# Substitutions in a minibinder against a Solirubrobacter SnoaL-like protein

Target, a SnoaL-like protein from Solirubrobacter: MTNDRVAVATLIARLYELLDEQRFDELDSVYADDAVLRFPNGELRGLTEVTAKARARAEQYPRMQHLNTDLRVEVDGDRAHGRSNHLAIHFEASGKRYDAGLVHHFEAARTAVGWRLVRVTGDLVWST

Starting binder: GEEELKRLQKQVQENNEEVMALGREYIARYKANKAKATEEEKAEYKRLKEDEKDVLVAAFKLNLTEEQLREIIERQERLRKRLKEALKR

Modelled complex:
Amino acid sequence: MTNDRVAVATLIARLYELLDEQRFDELDSVYADDAVLRFPNGELRGLTEVTAKARARAEQYPRMQHLNTDLRVEVDGDRAHGRSNHLAIHFEASGKRYDAGLVHHFEAARTAVGWRLVRVTGDLVWST
Amino acid sequence: GEEELKRLQKQVQENNEEVMALGREYIARYKANKAKATEEEKAEYKRLKEDEKDVLVAAFKLNLTEEQLREIIERQERLRKRLKEALKR
Repeated sequence: MTNDRVAVATLIARLYELLDEQRFDELDSVYADDAVLRFPNGELRGLTEVTAKARARAEQYPRMQHLNTDLRVEVDGDRAHGRSNHLAIHFEASGKRYDAGLVHHFEAARTAVGWRLVRVTGDLVWST
Repeated sequence: GEEELKRLQKQVQENNEEVMALGREYIARYKANKAKATEEEKAEYKRLKEDEKDVLVAAFKLNLTEEQLREIIERQERLRKRLKEALKR
């Protein structure tokens, strides 16, 4: 068993692995049922809305890659906070790109089945 | 031009938030009454949930044209009306 900081960092890495590999039916392994995502174009509440957004990206951009760097995680009991630089790379079927650089903030909570993300906020820094 | 595109994007975002709020309310009501749901009510729930999913997927796409945004707005308005009708019962 890794320590809590490593467990939360692994959870965050798994999120983007699932998104990049389009494993949307496994998103409940990283998100709480009532997770809240806040990004420049709106707020999403719960797995239904979060999964719909992920599927929309995959329909629009068949190839994607999400990179997190400079991840910092602090654990306080059954809660954790993370912050990363985030680079989202998207290719349309035509090969045209759309890229965005953001700062992501994560909140995680320990549940009966392990750590889950309860909040993700993205603050846009740049996009193409 | 650019001003009209931003206006349509904002409208889609606002409509999407309203549709999502109504959808959450409808789902909560259905779940609270699931044990008593008729087969017709279960089928209606499935159709509405699928339609909501399709509208949300469309509304979440990036870099949409003005034409695409206008089409989404029409779909959002129809879904909003259906959700409000379902919630009135």

All structures and outcomes here come from computational predictions of the interface, not from measurements.

## V57Q

Binder V57, in helix 2, had no dependable contacts, since the starting design could not be placed reliably on the target. With glutamine there, the predicted hold was looser. This variant had no clear placement either, so the start remained the incumbent.

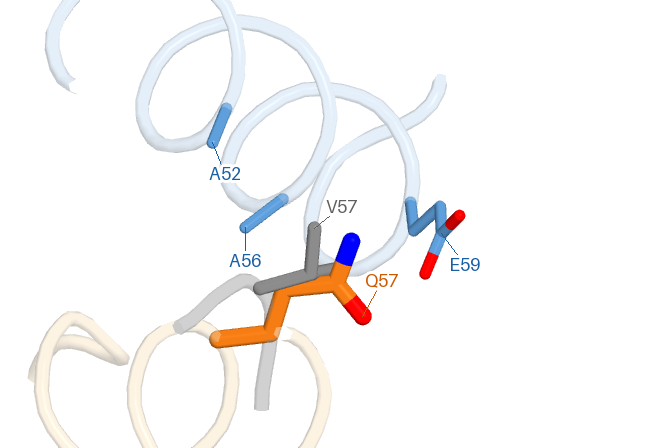
V57Q near target A52, A56 and E59, with the old side chain gray, the new one orange and target residues blue. Throughout, dashed lines are the polar contacts of just the one model drawn; some don't hold up in repeat predictions, and the text doesn't count them.

## E17K and L64Y

Neither E17 in the binder's helix 1 nor L64 in a loop had an established partner. For this variant, predicted affinity declined. Its position stayed uncertain, leaving no contacts to explain the drop.

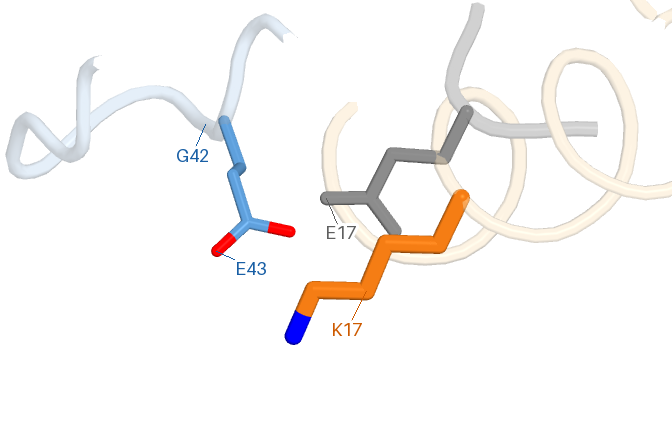
E17K with target G42 and E43.

## V57L and N63F

Larger hydrophobic side chains replaced binder V57 and loop residue N63, both without known contacts. The modelled complex was weaker. The added greasy surface produced no settled binding mode.

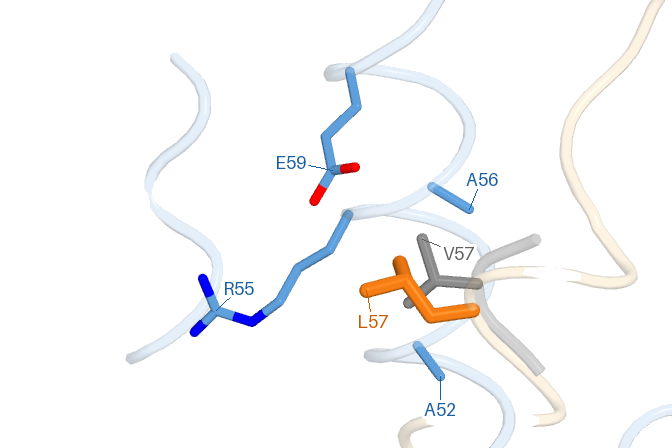
V57L with target A52, R55, A56 and E59.

## F60L and L62Q

Binder F60 in helix 2 and L62 in the following loop likewise had no assignable partners. This variant's computed bond was weaker than the incumbent's. Docking remained ambiguous, so the cause was unclear.

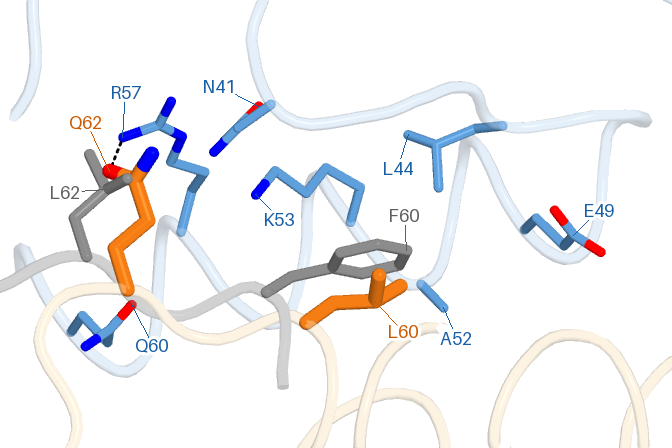
F60L and L62Q with target N41, L44, E49, A52, K53, R57 and Q60.

## K53I

Isoleucine replaced binder K53, another helix 2 residue with no defined contacts. The predicted hold became far tighter, making this the incumbent.

The binder now had a clear placement, with I53 against target T48, A52 and R55. A branched hydrocarbon probably suited this helical patch of methyl groups and arginine stem, whereas lysine would have brought positive charge near R55.

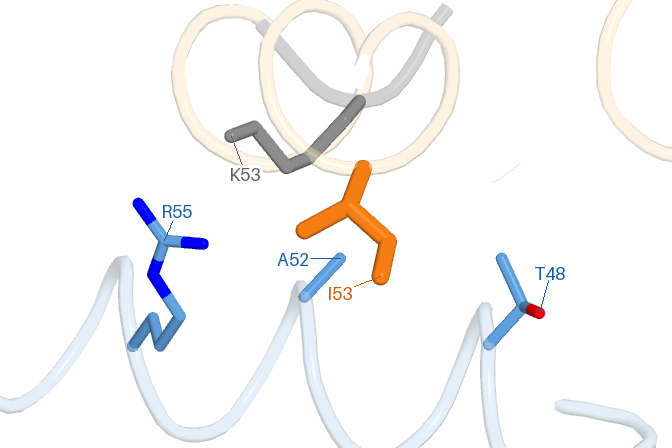
K53I with target T48, A52 and R55.

## I27Q and D54G

Binder I27 in helix 1 grazed target T48, while D54 in helix 2 formed a salt bridge with target R55. Predicted affinity held roughly steady, and the incumbent stayed.

Q27 brushed target D33 and T48, and G54 had no lasting contact. The salt bridge seemed dispensable, unless Q27 offset its loss.

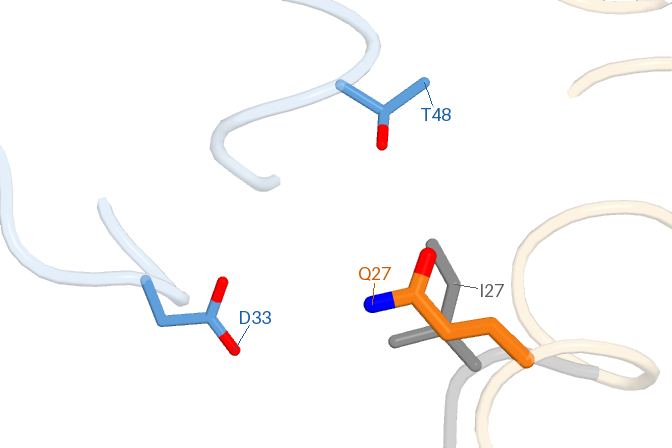
I27Q with target D33 and T48.

## R24W and F60L

Binder R24 in helix 1 lay against target R45 and paired with E49; binder F60 rested on target L44, A52 and K53. With both substitutions, the modelled complex was far weaker.

The binder lost its defined placement. Tryptophan cannot make the salt bridge, and leucine offers less surface than phenylalanine, so either could have been responsible.

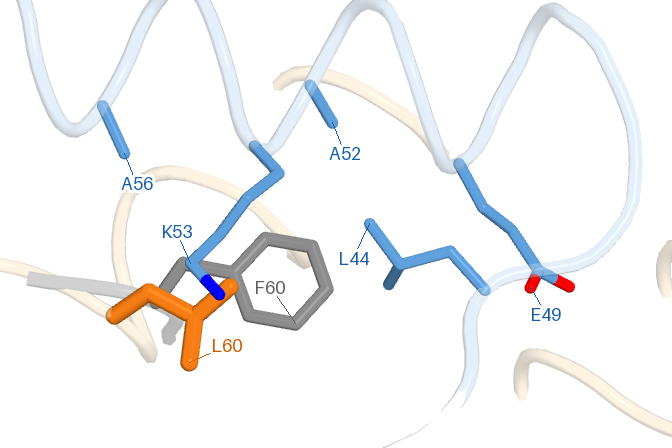
F60L, laid onto the earlier design's pose, with target L44, E49, A52, K53 and A56.

## M20N, K31Y and K49Q

In the binder's helix 1, M20 leaned on target E49 and K31 paired with target D33; K49 in helix 2 skimmed target T48. This variant's predicted bond was far weaker than the incumbent's.

No reliable arrangement survived. Losing the D33 charge pair or shortening residue 20 may have mattered, but neither was tested alone.

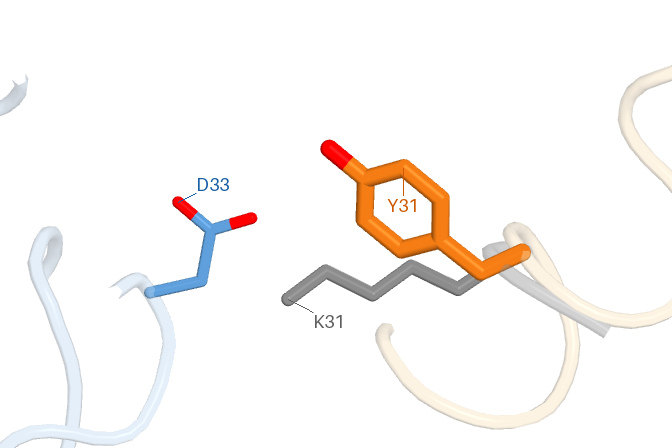
K31Y, laid onto the earlier design's pose, with target D33.

## I53T and L62K

Binder I53 touched target T48, A52 and R55, and L62 made a hydrogen bond to target Q60 through its backbone. The computed hold was tighter, and both substitutions were carried forward.

The smaller T53 touched only A52, while K62 kept the backbone bond and also settled against Q60. Lysine's long, polar-tipped chain may have suited that neighbor, though its share of the gain was not isolated.

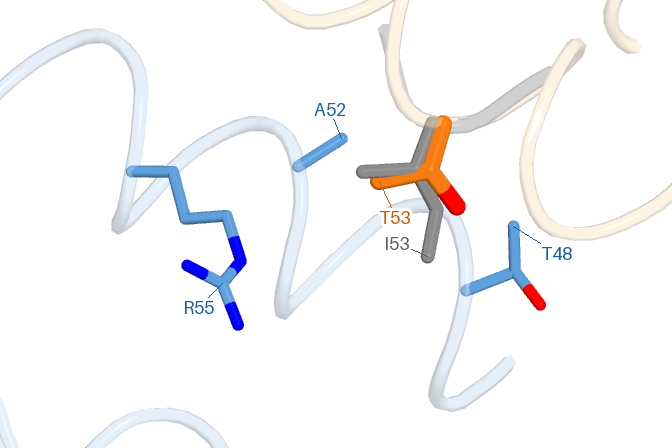
I53T with target T48, A52 and R55.

## R24K and K61A

Binder R24 paired with target E49 while lying against the like-charged R45. Binder K61, in the loop, lay along target E59 and formed a salt bridge with it. Predicted affinity declined sharply.

The placement became uncertain. Lysine kept the charge at 24 but lacked arginine's flat, hydrogen-bonding head, and alanine removed the E59 pairing; this variant could not separate the two effects.

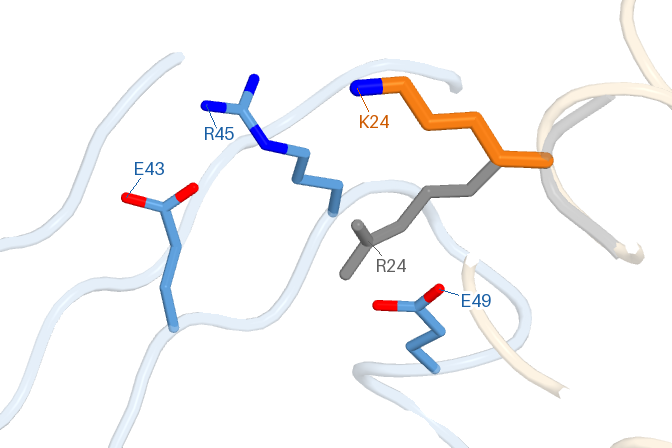
R24K, laid onto the earlier design's pose, with target E43, R45 and E49.

## K49R

Binder K49 made only glancing contact with target T48. When arginine was introduced, the modelled complex was essentially no different, and the incumbent stayed. R49 touched T48 just as lightly, suggesting that either basic side chain served at this edge.

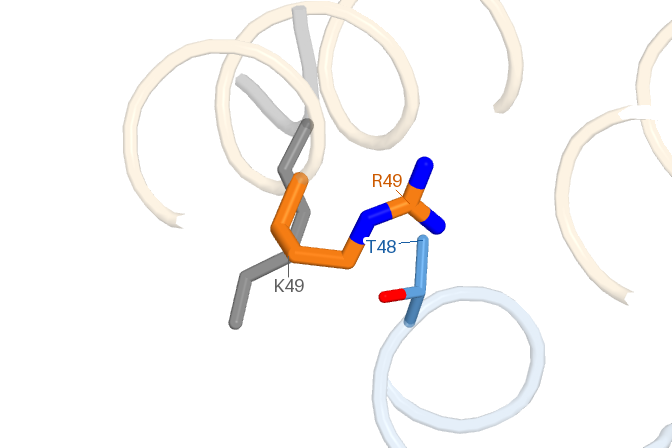
K49R with target T48.

## R24F and T53L

Binder R24 still engaged target R45 and E49, and T53 sat on target A52. This variant's computed bond was far weaker than the incumbent's.

Again the binder could not be positioned with confidence. Every replacement of R24 had now accompanied such a collapse, pointing to a need for arginine, although each came with another substitution. Leucine's different branching at 53 may also have hurt.

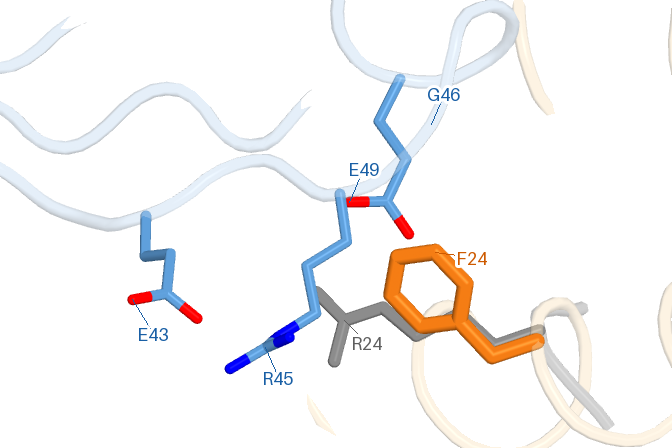
R24F, laid onto the earlier design's pose, with target E43, R45, G46 and E49.

## M20R and V57T

Binder M20 rested on target E49, and V57 on target A52, R55 and A56. The predicted hold was tighter, giving a new incumbent.

R20 kept the E49 contact, added a salt bridge to it and hydrogen-bonded to the backbone of target E43. T57, shaped much like valine, kept its packing and hydrogen-bonded to the A52 backbone. Both added polar bonds while preserving contact, so either could have contributed.

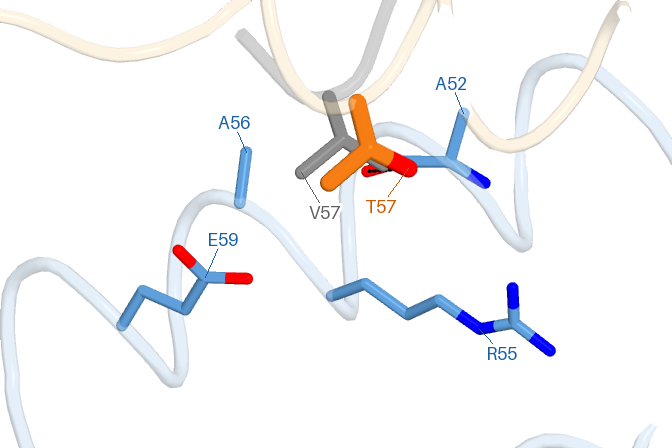
V57T with target A52, R55, A56 and E59.

## T53I, K61A and I72V

Binder T53 touched target A52, K61 paired with target E59, and I72 in helix 3 had no persistent contact. Predicted affinity improved, and all three substitutions were kept.

I53 spread across target T48, T51, A52 and R55, plausibly outweighing the lost E59 bridge and T57's lost packing on A52. A61 only brushed target A56, and V72 stayed clear of the target. Tolerance of K61A here cast further suspicion on R24K in the earlier pair.

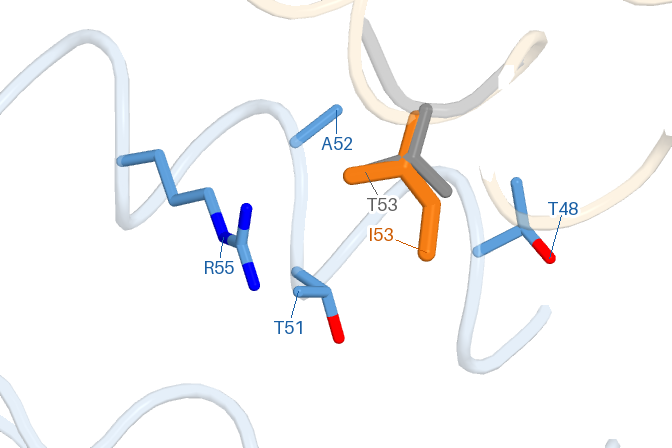
T53I with target T48, T51, A52 and R55.

## D54E

Binder D54 by now only grazed target R55. With the longer glutamate, the modelled complex was about the same, so aspartate stayed. E54 found no regular partner, consistent with a minor role for this position.

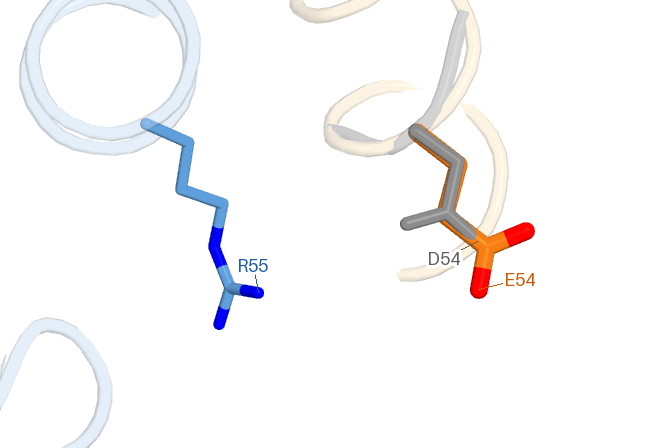
D54E with target R55.

## L56N and K62N

Binder L56 in helix 2 lay on target E49 and A52, and K62 on target Q60. This variant's predicted bond was far weaker than the incumbent's.

The binder shifted. N56 hydrogen-bonded to the target's E43 backbone, N62 bonded to target R57 and Q60 and touched Y98, and binder F60 reached target F39 and N41. Meanwhile, R20 lost its packing on E49, and R24 lost both its R45 contact and its E49 bridge. The new contacts apparently could not repay that disruption.

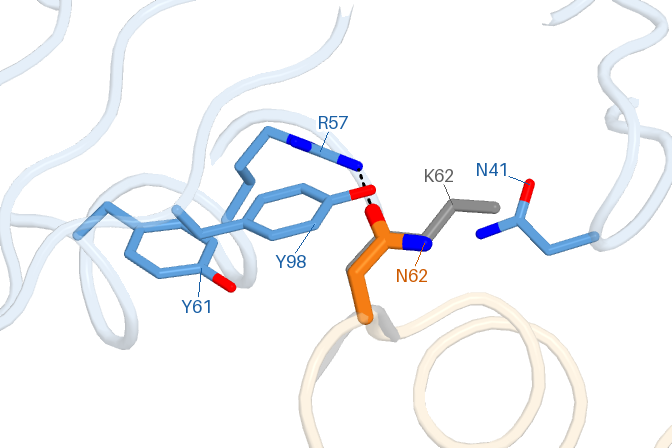
K62N, with the old binder laid onto the new pose, near target N41, R57, Y61 and Y98.

## E52I and A59G

In the binder's helix 2, E52 touched target T48, while A59 had no consistent partner. The computed hold was tighter, and this variant became the incumbent.

Neither new residue held a steady contact. Binder T57 regained its packing on target A52 as L56 lost its own, hinting at a small adjustment, but the contacts did not explain the gain.

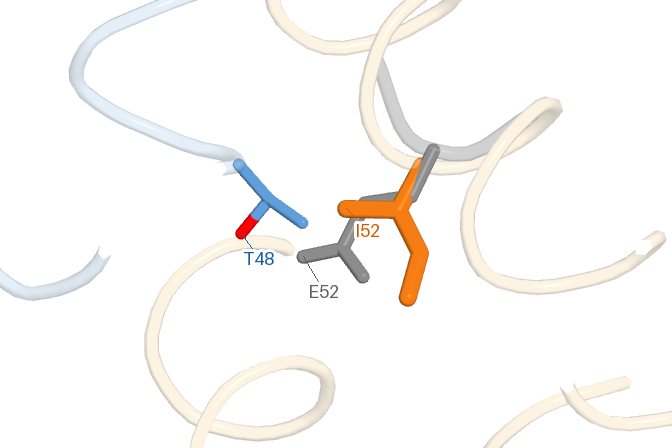
E52I with target T48.

## The resulting design

The best design overall carried M20R, E52I, K53I, V57T, A59G, K61A, L62K and I72V. It had a confidently modelled interface and was predicted to bind far better than the start.

Final binder: GEEELKRLQKQVQENNEEVRALGREYIARYKANKAKATEEEKAEYKRLKEDIIDVLTAGFAKNLTEEQLREVIERQERLRKRLKEALKR

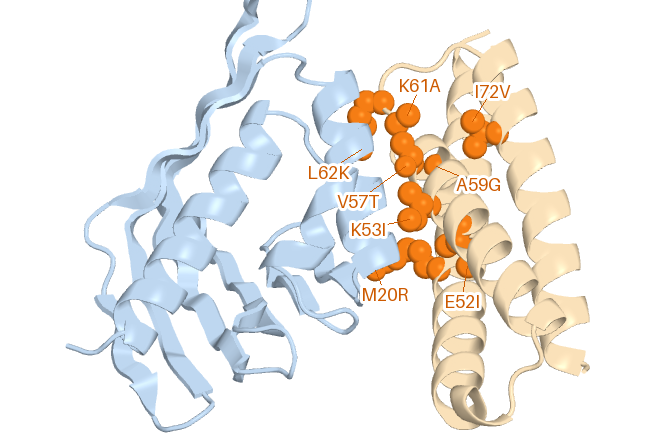
The final complex, with the target pale blue, the binder pale orange and side chains that differ from the start as orange spheres.

## What this target wants from a binder

The predictions favored covering the target's helical face around T48, A52, R55 and A56. Isoleucine at binder position 53 had the clearest support, since it alone turned an unplaced binder into a docked one; threonine was also workable. Nearby, the favored design had a small, branched hydrogen-bond donor at 57, leucine at 56 against target E49, and phenylalanine at 60 against target A52 and K53.

Around that core, the models favored arginines at binder 20 and 24 pairing with target E49, lysine at 31 for target D33, and lysine at 62 against target Q60. Most of this evidence came from combined substitutions. Binder positions 49 and 54 accepted conservative swaps, and the salt bridge from 61 appeared optional.

The predictions argued against lysine at 53, against replacing R24 even with lysine, and against gaining polar contacts at the cost of those around target E49.